User: The target is an acetyltransferase from Actinomycetes: MTDETTQVVRNADKSRYDVLYGGELAGFAAYTEVDDQVVFTHTEIDSAFAGKGLGKVLASGALDDVVGRDKVIVPVCPFIVSFVRKTDQYDDHVKWPR

The starting design is a 71-residue minibinder: SPEMEALFKEFKDAMVNSGEEAREIFDRYRDRFEGEYRLIVDDFIRLHERTGSDEFIKREVKSFYINYFLN

Predicted complex (target, then binder):
Amino acid sequence: MTDETTQVVRNADKSRYDVLYGGELAGFAAYTEVDDQVVFTHTEIDSAFAGKGLGKVLASGALDDVVGRDKVIVPVCPFIVSFVRKTDQYDDHVKWPR
Amino acid sequence: SPEMEALFKEFKDAMVNSGEEAREIFDRYRDRFEGEYRLIVDDFIRLHERTGSDEFIKREVKSFYINYFLN
Repeated sequence: MTDETTQVVRNADKSRYDVLYGGELAGFAAYTEVDDQVVFTHTEIDSAFAGKGLGKVLASGALDDVVGRDKVIVPVCPFIVSFVRKTDQYDDHVKWPR
Repeated sequence: SPEMEALFKEFKDAMVNSGEEAREIFDRYRDRFEGEYRLIVDDFIRLHERTGSDEFIKREVKSFYINYFLN
């Protein structure tokens, strides 16, 4: 049986959230953290893992963790911007950059 | 919309494959996009203005295409 579990984990040493598919690194959302602000600067999914919905899983997991840490989401990379724009779930925790 | 998705792929291919300046590519494509996709292109224009880097913005467009359309 192929392990198809998905996990989103914070990789603080690399300042990014990783999405794992079956234990393999499938993508990440990089950030810069200053004070209470987590600034999402780059998001990528390896093309080998395309078509599995992992981008949305990564974004949801990362943003849920930021909220759980009582931090502020600052969306800069266009993928996170688009994700946040499509829902009101995070509105109380988002600071939009100028 | 299949039309806007095809247009975005064309835009991404121009960013990835051509030696054109990013500004020229933005100028050629921005007003052809509608709705949400126009907002997305505007986000890339703003990001390019912040960074001033063609190389960076071209990689970001490729990454976005994979994340958003091949999802």

Where do they meet?

Model: Binder helices 3 and 4 cover the target's Thr41–Ile45 strand, its Asp46–Lys56 stretch and the helix bearing Pro78, Phe79, Arg85 and Lys86. All structures and outcomes here are computed predictions, untested by experiment.

User: If we make F56Y/K58R, do we lose affinity?

Model: No, we gain predicted affinity, and this becomes the incumbent, the design that changes build on. In helix 4, Phe56 only grazes target Thr41, whereas Tyr56 hydrogen-bonds to its backbone. Position 58 has no steady contact either way. Binder Arg59 also gains target His42, and binder Phe64 gains target Ser82. This round cannot separate the two changes.

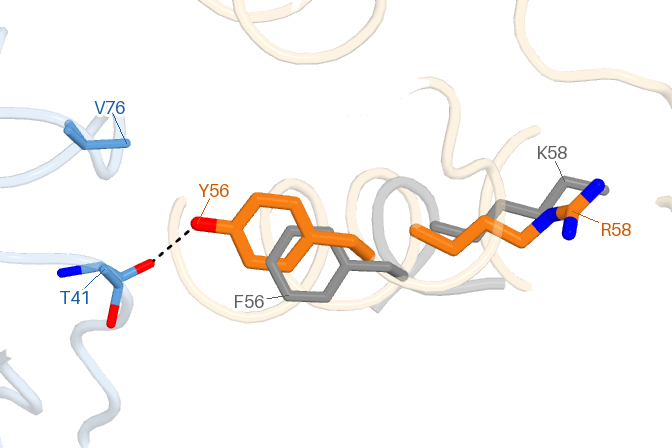
F56Y/K58R with target Thr41 and Val76, showing old side chains in gray, new ones in orange and target residues in blue. Throughout, dashed lines are the polar contacts of just the one model drawn; the text goes by what most predictions agree on, which may be fewer bonds.

User: Does D43K make this a better binder?

Model: No, a far worse one is predicted, with no reliable docking. Asp43 in helix 3 forms a salt bridge with target Arg85, which lysine would probably repel.

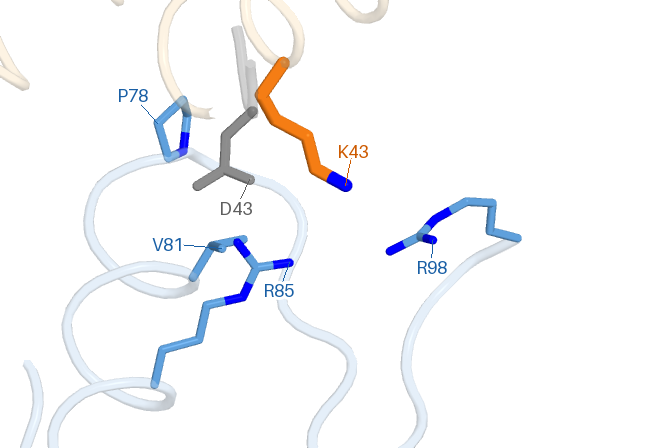
D43K with target Pro78, Val81 and Arg85.

User: Could N67H weaken the interaction with the target?

Model: Yes, it is expected to weaken it greatly. Asn67 in helix 4 hydrogen-bonds to the target backbone at Thr43 and Ile45. Histidine leaves the binder's placement uncertain, perhaps because its ring cannot reproduce the amide's paired bonds.

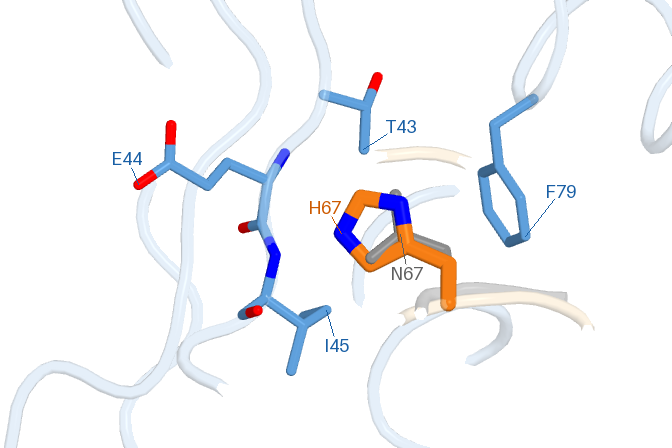
N67H with target Thr43, Ile45 and Phe79.

User: I'm tempted to drop E60R/L70R from the panel. Would that mean missing a better binder?

Model: No, drop it; predicted binding declines sharply, with no convincing complex. In helix 4, Glu60 hydrogen-bonds to target His42, and Leu70 makes a backbone bond to target Gly51. Either arginine could be responsible.

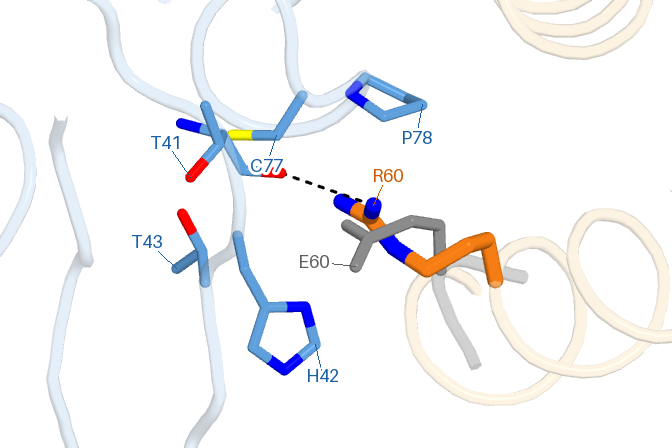
E60R with target His42 and Pro78.

User: If we make I40V, do we lose affinity?

Model: No, modelled affinity is kept, and the incumbent stays. Ile40 in helix 3 has no steady contact, and valine merely brushes target Ser82 and Arg85.

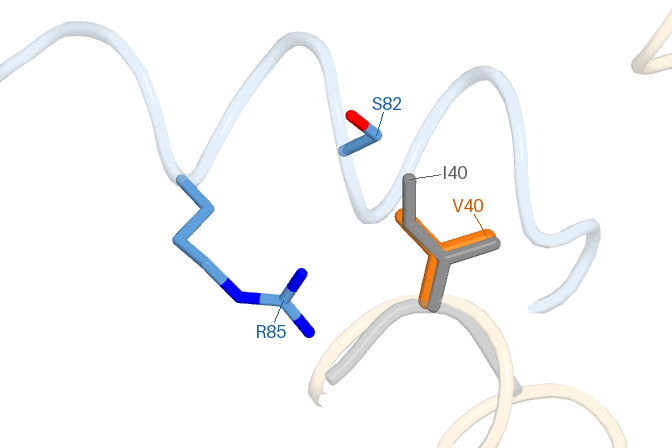
I40V with target Ser82 and Arg85.

User: Does I57V improve the binder?

Model: Yes, the predicted gain is large, making this the incumbent. Neither side chain at this helix 4 position steadily touches the target, but binder Glu60 now rests against target Pro78. Removing a methyl group may let the helix settle differently, though the contacts hardly explain so large a gain.

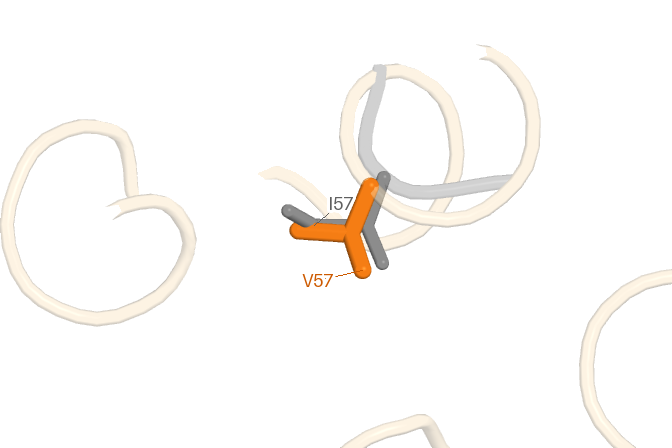
I57V, with no target residue near enough to draw.

User: Could Y56F weaken the interaction?

Model: Yes, severely, according to the prediction. Without its hydroxyl, binder residue 56 loses the bond to target Thr41, and binder Glu60 leaves target Pro78. Since binder Arg58 remains, this isolates the tyrosine's value.

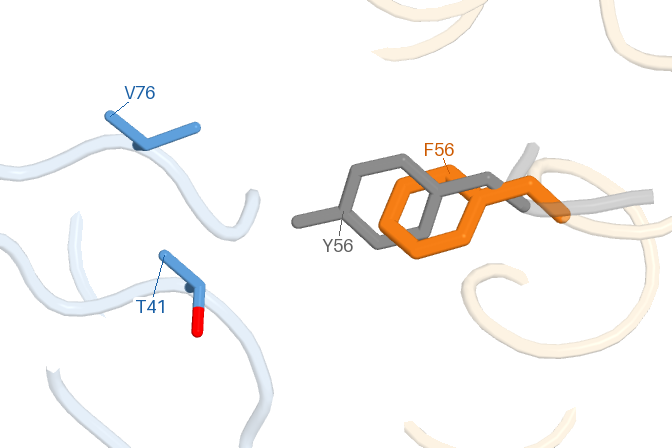
Y56F with target Thr41 and Val76.

User: Would dropping R59Y mean missing a better binder?

Model: No, drop it; computed binding is far worse. Like Arg59, binder Tyr59 bonds to and lies against target His42, and it adds a hydrogen bond to target Glu44. Binder Asn71 gains bonds too. However, binder Glu60 and Phe64 lose their packing against target Pro78 and Ser82, respectively, which may outweigh those additions.

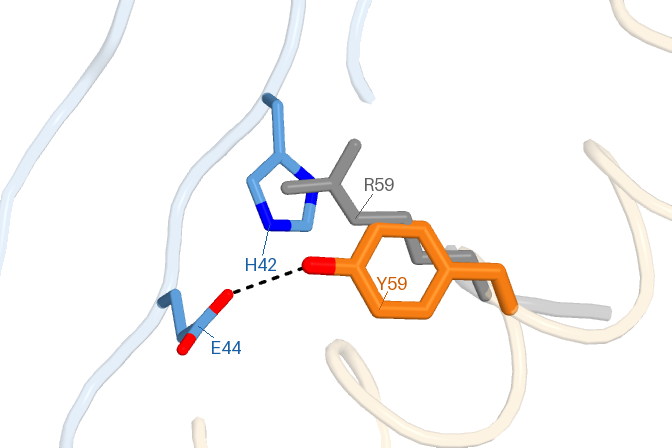
R59Y with target His42 and Glu44.

User: If we make S63A, do we lose affinity?

Model: No, predicted affinity rises, and Ala63 joins the incumbent. Both residues only skim target His42, Thr43 and Glu44, while binder Asn71 gains a bond to the backbone of target Leu54. Alanine favors helices more than serine does, so it may steady helix 4.

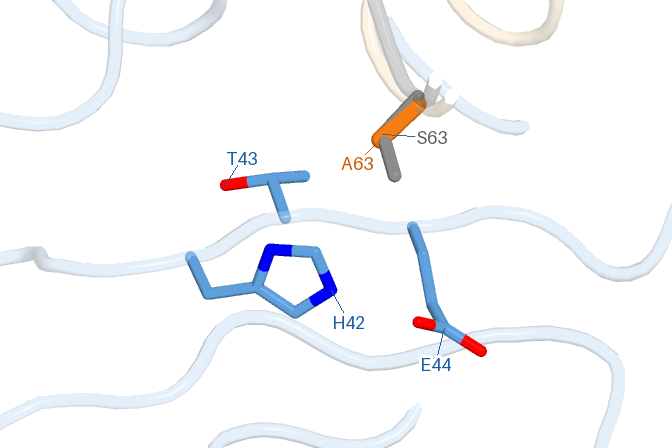
S63A with target His42, Thr43 and Glu44.

User: Does E36D/R46G make this a better binder?

Model: No, a worse one in the model. In helix 3, Asp36 keeps glutamate's salt bridge to target Lys86, and position 46 has no steady contact before or after. Binder Arg50 loses target Pro97, and binder Asn71 trades bonds to target Gly53 and Leu54 for one to Gly51. Glycine may loosen the helix, but neither change is isolated.

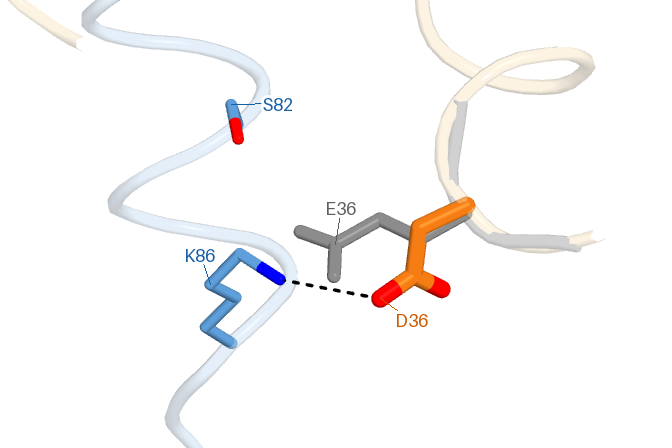
E36D with target Ser82 and Lys86.

User: Could F64S/Y68Q weaken the interaction?

Model: Yes, a large loss is expected, with no dependable binding geometry. In helix 4, Phe64 covers target Pro78, Phe79 and Ser82, while Tyr68 meets target Phe79 and hydrogen-bonds to Lys86. Smaller polar side chains probably leave this largely nonpolar patch uncovered.

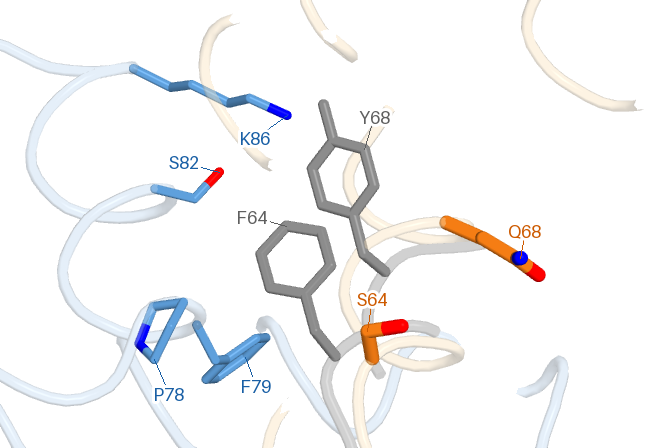
F64S/Y68Q with target Pro78, Phe79 and Lys86.

User: I'm tempted to drop L39K/E60L. Would I miss a better binder?

Model: No, predicted binding falls steeply, and docking becomes uncertain. Binder Leu39 leans on target Arg85, where lysine would bring like charges together. Binder Leu60 cannot make glutamate's hydrogen bond to target His42. Both could contribute.

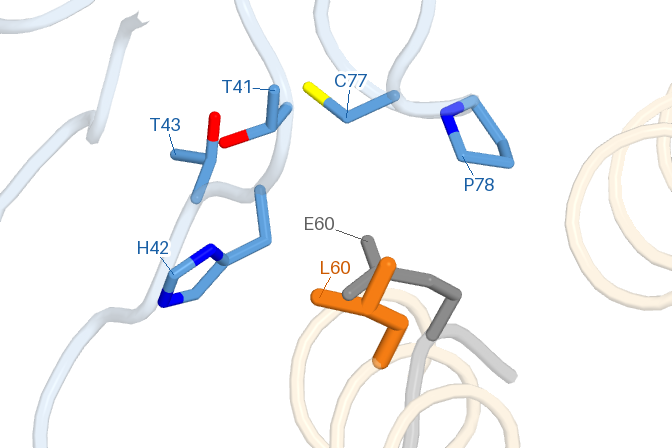
E60L with target His42 and Pro78.

User: If we make I66R, do we lose affinity?

Model: Yes, modelled affinity falls. Ile66 in helix 4 sits against target Ile45 and Ser47, whereas arginine keeps only Ser47. The lost hydrophobic contact may be the cost in this incumbent.

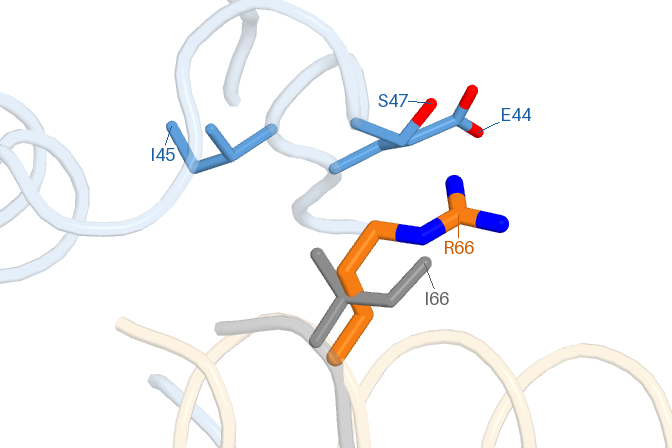
I66R with target Ile45 and Ser47.

User: Does R59Y make a better binder now that Ala63 is present?

Model: No, a far worse one is again predicted. Tyrosine retains target His42 and adds Glu44, but binder Glu60 again loses target Pro78. An extra hydrogen bond need not improve an interface.

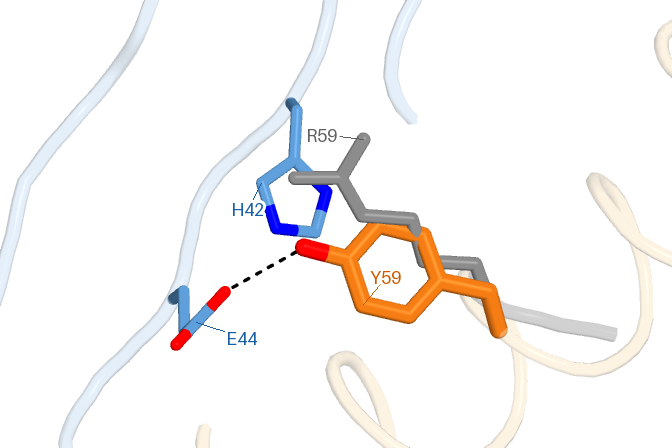
R59Y with target His42 and Glu44.

User: Could R59S/E60I weaken the interaction?

Model: Yes, it is predicted to weaken it drastically, leaving no trustworthy arrangement. Both original binder residues hydrogen-bond to and press against target His42. Serine is probably too short to reach, and isoleucine's side chain cannot hydrogen-bond.

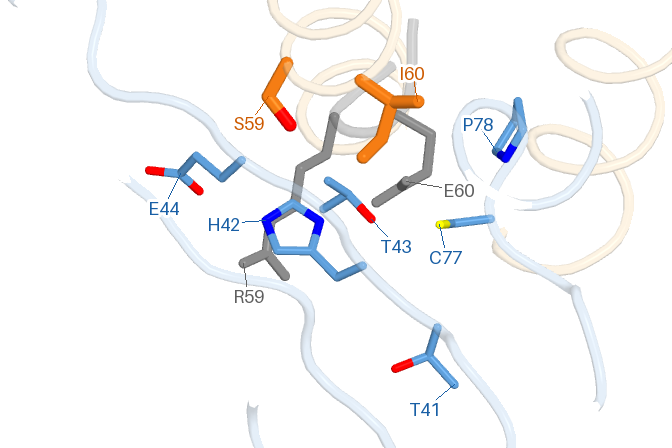
R59S/E60I with target His42, Glu44 and Pro78.

User: Would skipping Y56F on this incumbent mean missing a better binder?

Model: No, skip it; computed binding again declines sharply. The bond to target Thr41 disappears. Binder Arg59 and Glu60 lose packing against target His42 and Pro78, respectively, and binder Asn71 loses a bond to target Gly53. The hydroxyl seems to help position the whole helix.

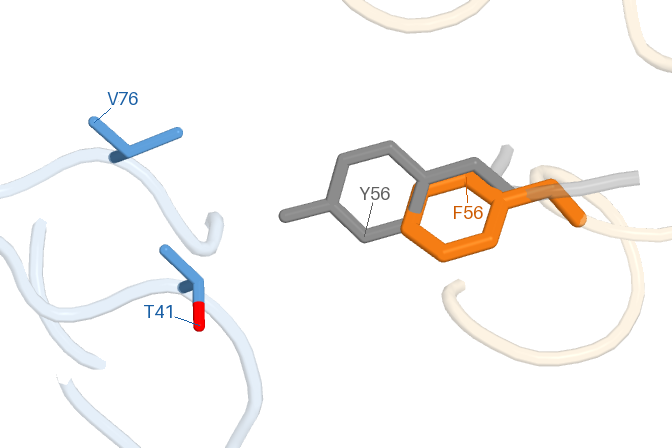
Y56F with target Thr41 and Val76.

User: If we make F44Y/F64S, do we lose affinity?

Model: Yes, predicted affinity plunges, and no clear complex emerges. Binder Phe44, in helix 3, and Phe64 both touch target Pro78. Both pairs containing F64S fare badly, which casts suspicion on it without isolating it.

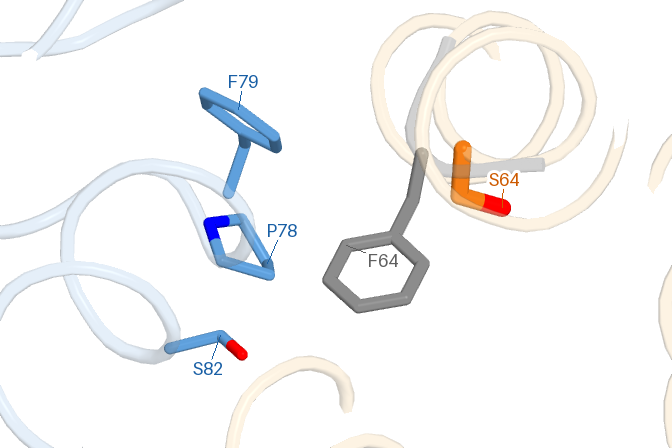
F64S with target Pro78, Phe79 and Ser82.

User: Does E60D make this a better binder?

Model: No, the model gives a far worse one that it cannot place reliably. Aspartate keeps the charge but is one carbon shorter, suggesting that binder Glu60 needs its length to reach target His42 and Pro78.

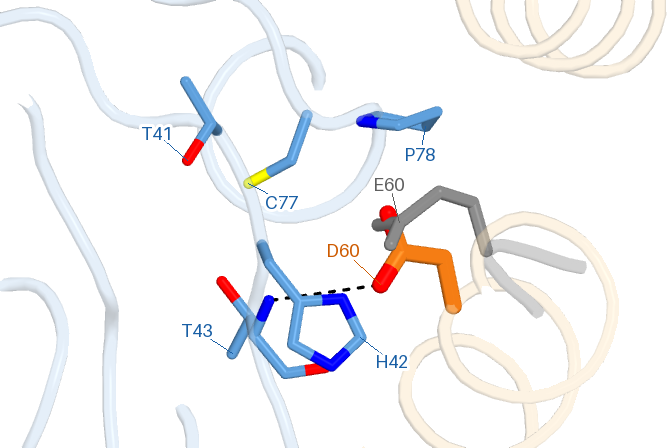
E60D with target His42 and Pro78.

User: Could F44H/I66R weaken the interaction?

Model: Unlikely; it is predicted to strengthen it, and becomes the incumbent. Binder His44 keeps phenylalanine's contact with target Pro78, while binder Arg66 again keeps target Ser47 and loses Ile45. Since I66R alone is worse, F44H appears responsible, by itself or in combination. The contacts do not explain why.

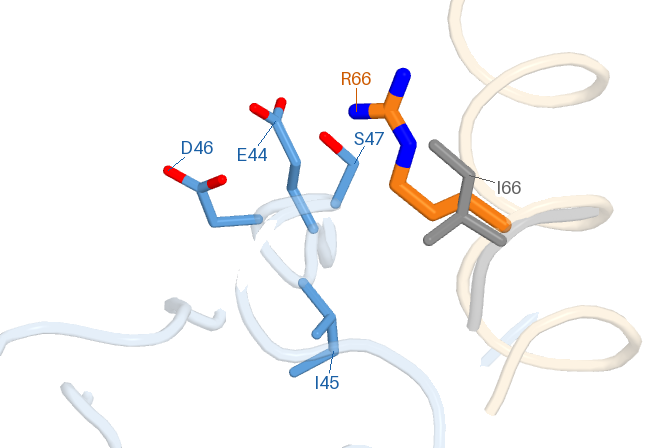
I66R with target Ile45, Asp46 and Ser47.

User: Which design comes out best?

Model: The one carrying F44H/F56Y/I57V/K58R/S63A/I66R: SPEMEALFKEFKDAMVNSGEEAREIFDRYRDRFEGEYRLIVDDHIRLHERTGSDEYVRREVKAFYRNYFLN

It is predicted to bind far better than the start, with a confidently modelled interface.

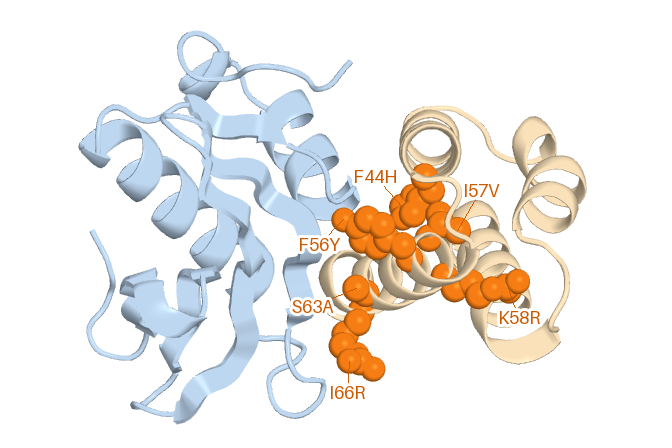
The final complex, with the target pale blue, the binder pale orange and side chains that differ from the start as orange spheres.

User: What does this target want from a binder?

Model: The predictions favor precise hydrogen bonding along the target's strand: binder Tyr56 to the Thr41 backbone, binder Arg59 and Glu60 to His42, and binder Asn67 to the Thr43 and Ile45 backbone. The binder's tip, Leu70 and Asn71, bonds to the target backbone between Gly51 and Gly55.

They also favor rings at binder positions 44, 64 and 68 against the target's Pro78–Lys86 helix, though that evidence comes from paired changes. Acidic residues at binder positions 43 and 36 complement target Arg85 and Lys86. Small Val57 and Ala63 help the binder despite little direct contact.

The predictions argue against reversing the binder's charge at 43, removing the hydroxyl at 56, putting tyrosine at 59 or histidine at 67, shortening Glu60, or trading the aromatics at 64 and 68 for smaller polar residues.